Interviewer: The target is a helix-turn-helix domain protein from an unclassified Caudoviricetes virus: MKQMKPYGLVDRNIILNKNLSLEAKGIYGILMSLDGTDFELDEICECVSEGKEVVEKALNELVNHGFISFEK

The starting binder is a nanobody, numbered sequentially: QVQLVESGGGLVQAGGSLRLSCAASGFTNDGIAIHWYRQAPGKEREWVAAIGDDADSKHYADSVKGRFTISRDNAKNTVYLQMNSLKPEDTAVYYCNVIVFSSYGSAKNYWGQGTQVTVSA

Folding the sequences together gives this model.
């Protein structure tokens, strides 16, 4: 597991965006808290109580709104 | 082999302008969402501005609205931050950031090494 910083960055454009779900906002906070390059979906899932499908949906939500990018 | 390289920082007097560049290489996407952050000495890193992967989605922190402009050169895979009316409180190391989610079930969070901006009174 990659070492997490004690603080996460707050992107107000994402956190205060009424068009994003709580799940998307939470996943963004997790991604910004992980320092490094690559981390597996399972590592992200270890940070939440929800299942893998909820995490994937949140990630796709962030992609669809243009806050993160999808690599085919 | 993915790299983000910031440039364009320097020393400038208050009221002056600087243009920062974030050159992105090694990405396979046609466009990438890029965020600018900054960190002043002794302070937490804070979000500044973002441009979406389609270049029409632009967002700014309240502290920089009207003074900073983010843009993209699609031909050069480069994002710019034009900083006008600079103030001493804009002094910081400026970083660009990209997050990519892949079909292989991984997420990658890329940061550049940063470029120093110093605004003297």
């Amino acid at each position: 597991m990659k070492q997490m910083k004690p603080y996460g960055l707050v992107d107000r454009n994402i956190i205060l965006n009424k068009n994003l779900s709580l799940e998307a906002k939470g996943i963004y906070g997790i991604l910004m808290s992980l320092d490094g390059t690559d981390f597996e979906l399972d590592e992200i899932c270890e940070c939440v109580s929800e299942g893998k499908e909820v995490v994937e949906k949140a990630l796709n939500e962030l992609v669809n709104h243009g806050f993160i990018s999808f690599e085919k | 082999q993915v790299q983000l390289v910031e440039s364009g920082g320097g020393l400038v007097q208050a009221g002056g302008s600087l243009r920062l560049s974030c050159a992105a290489s090694g990405f396979t996407n046609d466009g990438i969402a890029i965020h600018w952050y900054r960190q002043a000495p002794g302070k937490e890193r804070e979000w500044v501005a973002a441009i979406g992967d389609d270049a029409d989605s632009k967002h700014y922190a309240d502290s920089v609205k009207g003074r900073f402009t983010i843009s993209r050169d699609n031909a050069k895979n480069t994002v710019y931050l034009q900083m006008n009316s600079l103030k001493p409180e804009d002094t910081a190391v400026y970083y660009c950031n990209v997050i990519v989610f892949s079909s292989y079930g991984s997420a990658k969070n890329y940061w550049g090494q940063g470029t120093q901006v110093t605004v003297s009174a």

Where do they meet?

Designer: CDR3 pairs backbones with the target's S69–E71 strand and T37–L41 stretch, while CDR1 and framework residues lie alongside. Structures and binding effects alike are predictions and may be mistaken.

Interviewer: The first trial is V100Y/S103R, in CDR3. V100 rests on target S69 and E71; S103 touches F70 and bonds to E71's backbone.

Designer: The calculation favors the pair, making it the parent sequence. Y100 keeps valine's partners, R103 still bonds to E71, and binder F101 gains target L31 and I68. Neither mutation can be credited separately.

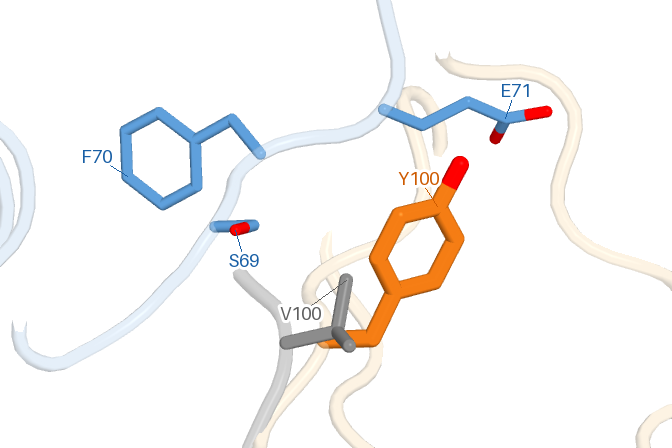
V100Y beside target S69, F70 and E71, with the old side chain gray, the new orange and the target blue. Only one of the repeated predictions is pictured each time, with dashes for its possible hydrogen bonds; some don't hold up in repeat predictions, and the text doesn't count them.

Interviewer: What about I99T? This CDR3 isoleucine contacts target L31 and I68 and pairs backbones with S69.

Designer: It is predicted to destabilize the complex, and no reliable pose emerges. Threonine is probably too small and polar for these hydrophobic neighbors.

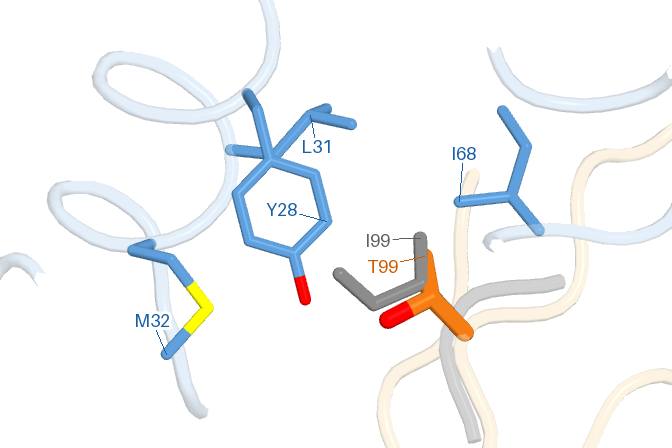
I99T near target L31 and I68.

Interviewer: And I99N, against those same residues?

Designer: Strongly disfavored by the calculation, again without a dependable pose. Burying an amide there is likely costlier still, so I99 stays.

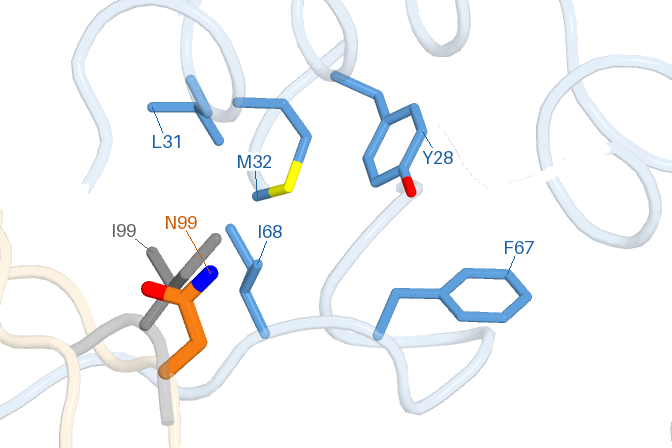
I99N near target L31, M32 and I68.

Interviewer: Next is G52R/Y100M. G52, in CDR2, grazes target G66; Y100 lies on S69 and E71.

Designer: The calculation disfavors it. The binder's placement is uncertain, so I can't blame either mutation.

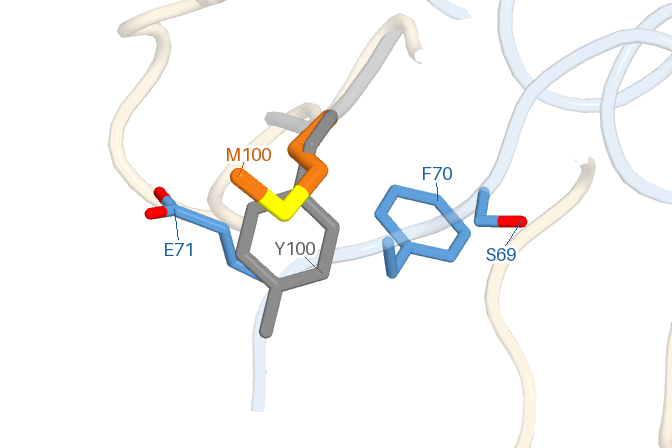
Y100M beside target S69, F70 and E71.

Interviewer: A33P/G105E? CDR1's A33 touches target F67 and I68, its backbone bonding to S69. CDR3's G105 pairs backbones with L41.

Designer: Together they are predicted to destabilize the complex, with no trustworthy pose. Proline lacks a backbone NH and glutamate is less flexible than glycine, so either might disturb those bonds.

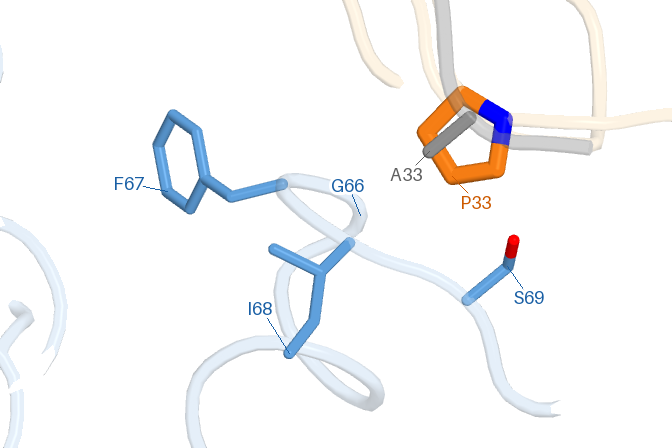
A33P near target F67, I68 and S69.

Interviewer: A107G removes a CDR3 methyl from target F39, with which this residue also pairs backbones.

Designer: That is favored by the calculation and carried forward. The backbone bond survives, and binder F101 now reaches F39, perhaps because glycine leaves room.

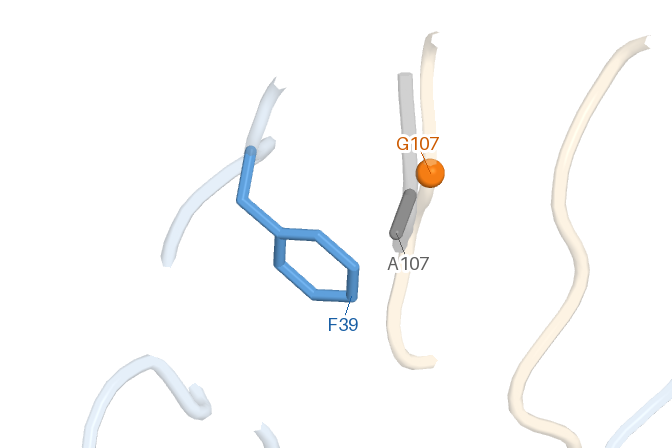
A107G beside target F39.

Interviewer: What does G52R do alone, where glycine only brushes target G66?

Designer: It is predicted to destabilize the complex. Arginine meets target H65 and G66, but binder H59 loses its bond to H65's backbone, possibly a poor exchange.

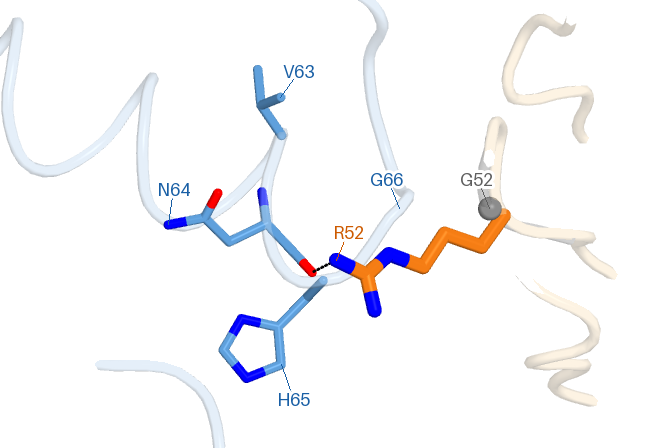
G52R near target N64, H65 and G66.

Interviewer: And D53P? This CDR2 aspartate hardly reaches target K72.

Designer: The calculation is essentially indifferent, so the parent sequence stands. Proline merely skims target G66, suggesting little depends on this position here.

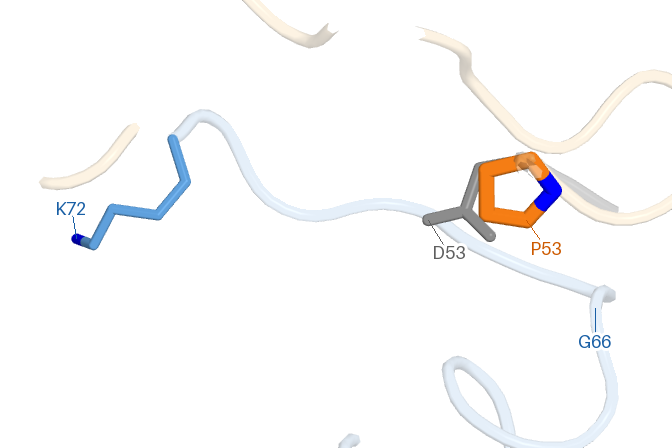
D53P with target G66 and K72.

Interviewer: Now A33L/Y100H/S102R. A33 meets target F67, I68 and S69, Y100 covers S69 and E71, and CDR3's S102 grazes F70 and E71.

Designer: The trio is predicted to destabilize the complex greatly and yields no reliable pose. Leucine may crowd the strand, though nothing isolates it.

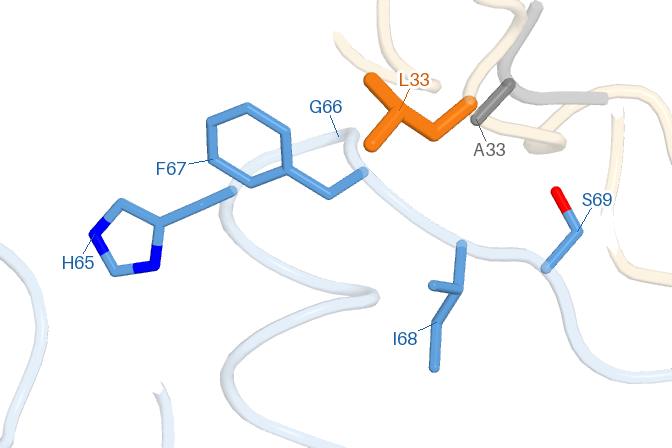
A33L laid onto the parent's pose, near target F67, I68 and S69.

Interviewer: G107S/K108D? G107 pairs with target F39's backbone, and K108, also in CDR3, forms a salt bridge with D38.

Designer: The calculation disfavors this pair. Serine keeps the backbone bond, but D108 puts negative charge beside target D38, and binder G105 and S106 lose their bonds to L41 and E40. Repulsion plausibly contributes.

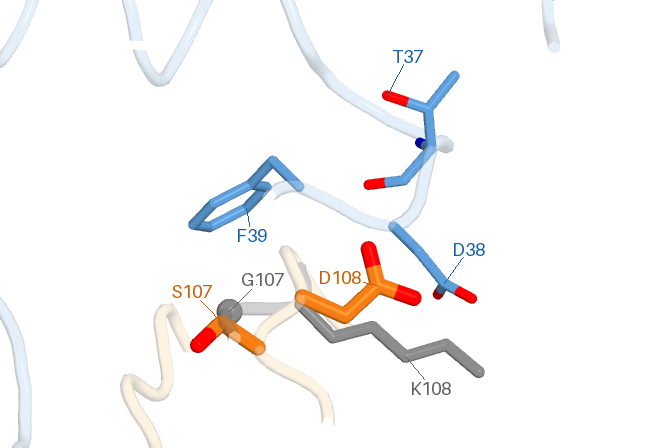
G107S/K108D beside target T37, D38 and F39.

Interviewer: Then G31E/S57V/K108R. CDR1's G31 has no steady contact, CDR2's S57 skims target N64 through G66, and K108 bridges to D38.

Designer: These are predicted to stabilize the complex and join the parent sequence. R108 preserves the salt bridge, V57 rests against target H65, and E31 still lacks a steady partner. Valine's added contact may help, but the credit can't be divided.

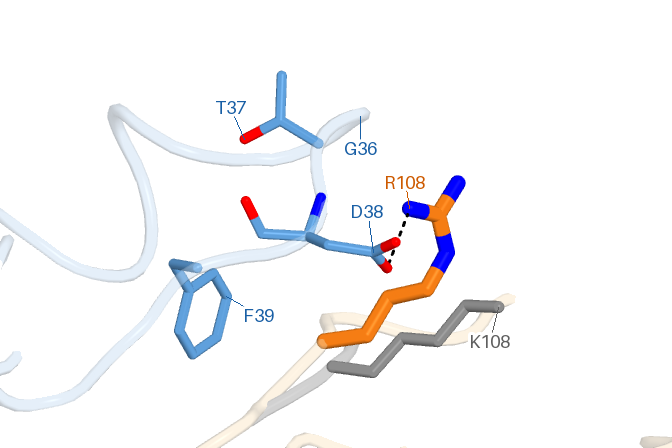
K108R near target T37, D38 and F39.

Interviewer: What of A33K/R103K? A33 touches target I68 and bonds to S69; R103 has a backbone bond and a salt bridge to E71.

Designer: The calculation disfavors them heavily. K33 reaches target V63, G66 and I68, placing charge in largely nonpolar surroundings, while K103 loses the salt bridge. Either could be costly.

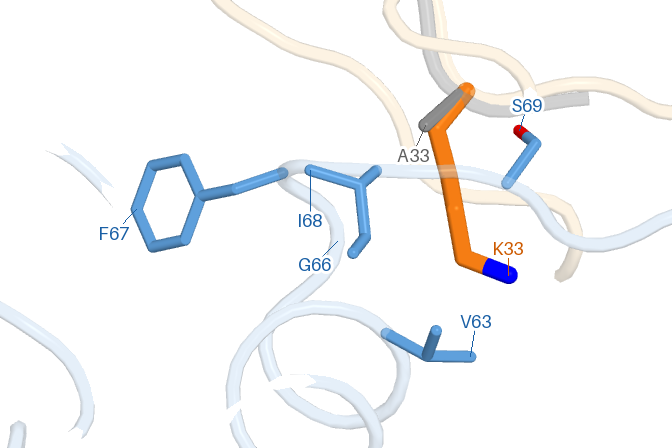
A33K among target V63, G66 and I68.

Interviewer: R108E reverses the charge that bridges to target D38.

Designer: It is predicted to destabilize the complex. Two carboxylates now sit close, and binder R103's bridge to E71 also goes. With aspartate disfavored in the earlier pair, this suggests D38 repels acidic partners.

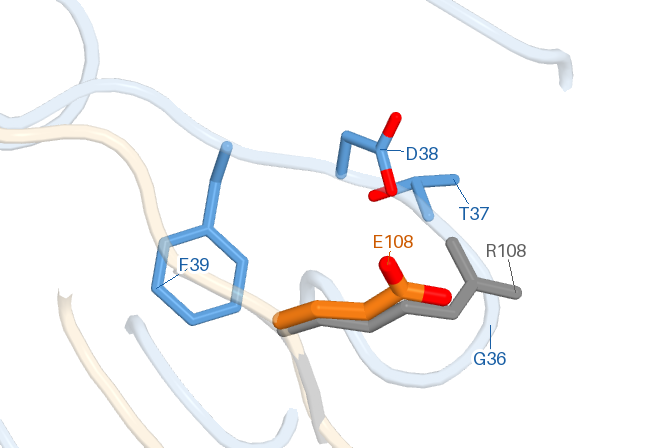
R108E beside target D38.

Interviewer: How about N109F? That CDR3 asparagine touches and hydrogen-bonds to target D35.

Designer: The calculation favors it, and it is kept. The ring lies against target L31, M32, D35 and F39. Covering that mostly hydrophobic patch probably outweighs the lost hydrogen bond.

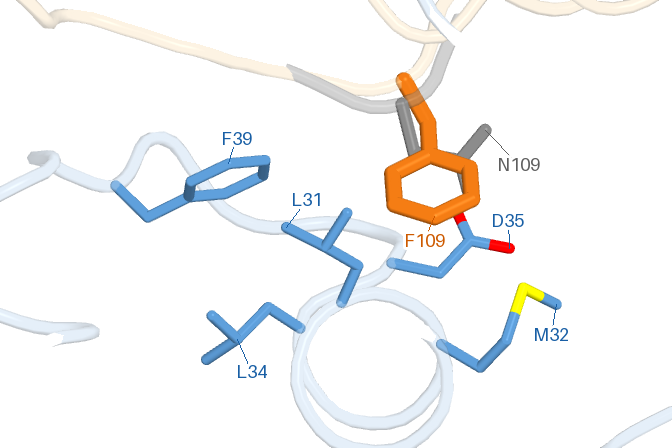
N109F among target L31, M32, D35 and F39.

Interviewer: D30S/G52R? CDR1's D30 has no lasting contact, and G52 still just grazes target G66.

Designer: This pair is predicted to stabilize the complex and becomes the parent sequence. R52 bonds to target N64's backbone and touches G66. S30 only skims the target, but binder N29 and E31 now pair backbones with K72 and F70. Since G52R alone was disfavored in an earlier parent, either D30S supplies the gain or arginine's effect depends on context.

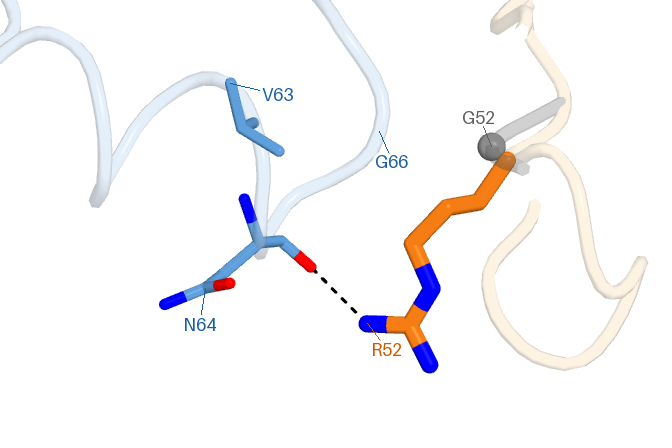
G52R near target V63, N64 and G66.

Interviewer: Consider N29I/I32N/S102R. In CDR1, N29 touches and pairs with target K72, and I32 brushes S69; S102 grazes E71.

Designer: The calculation is strongly against this set. Without a credible pose, the cause remains unclear.

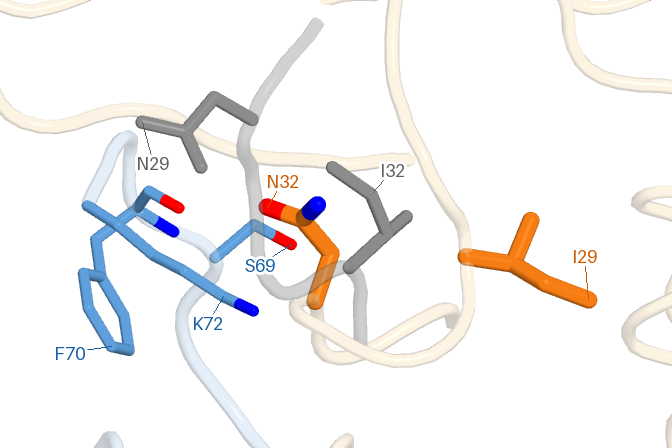
N29I/I32N laid onto the parent's pose, near target S69, F70 and K72.

Interviewer: Y100L replaces the ring lying across target S69, F70 and E71.

Designer: Leucine is disfavored by the calculation. It touches the same three residues, but binder A50, V57 and F101 lose contacts with target F67, H65 and I68, respectively. Tyrosine's broad ring may seat the binder better.

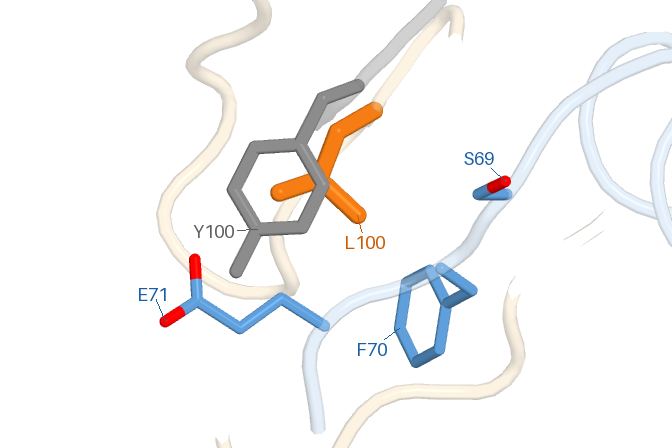
Y100L beside target S69, F70 and E71.

Interviewer: And A50Y/H59N, in CDR2? Both original residues touch target F67, and H59 bonds to H65's backbone.

Designer: They are predicted to destabilize the complex substantially. Y50 takes over bonding to H65 and contacts G66 and F67, but N59 has no steady partner, and CDR1 loses its backbone pairing with F70 and K72. The added bulk may shift the binder.

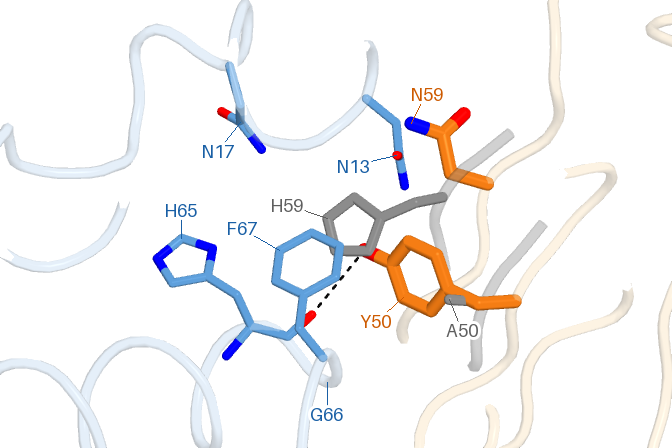
A50Y/H59N near target H65, G66 and F67.

Interviewer: Which design comes out best overall?

Designer: The one carrying D30S/G31E/G52R/S57V/V100Y/S103R/A107G/K108R/N109F. The calculation strongly favors it over the start, and its modelled interface is confident: QVQLVESGGGLVQAGGSLRLSCAASGFTNSEIAIHWYRQAPGKEREWVAAIRDDADVKHYADSVKGRFTISRDNAKNTVYLQMNSLKPEDTAVYYCNVIYFSRYGSGRFYWGQGTQVTVSA

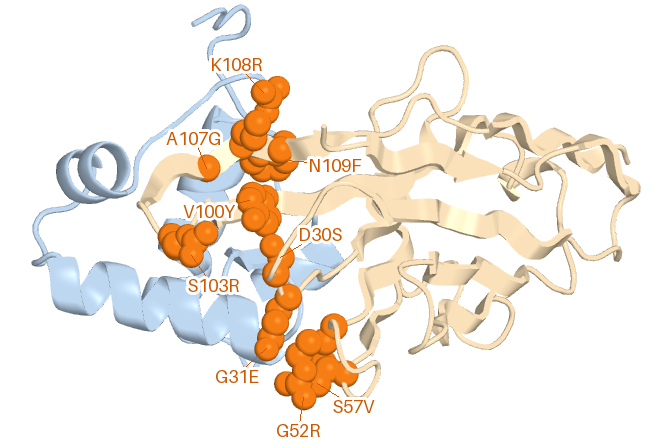
The final complex, target pale blue and binder pale orange, with changed side chains as orange spheres.

Interviewer: So what does this target want?

Designer: The predictions favor backbone pairing on both sides of CDR3: binder I99 and F101 with the target's S69–E71 strand, and G105 and G107 with L41 and F39. CDR1 extends the pairing to F70 and K72.

They favor hydrophobic side chains at binder 99 and 109, with F101 nestled among target L31, F39, I44, L59 and I68. Tyrosine beats leucine at 100, and glycine beats alanine at 107. Arginines at 103 and 108 complement target E71 and D38, while CDR2's R52, V57 and H59 cover N64 through F67.

Avoid polar residues at binder 99 and negative charge at 108. Keeping A33 and the A50/H59 pair also looks prudent, though their replacements appear only in combinations.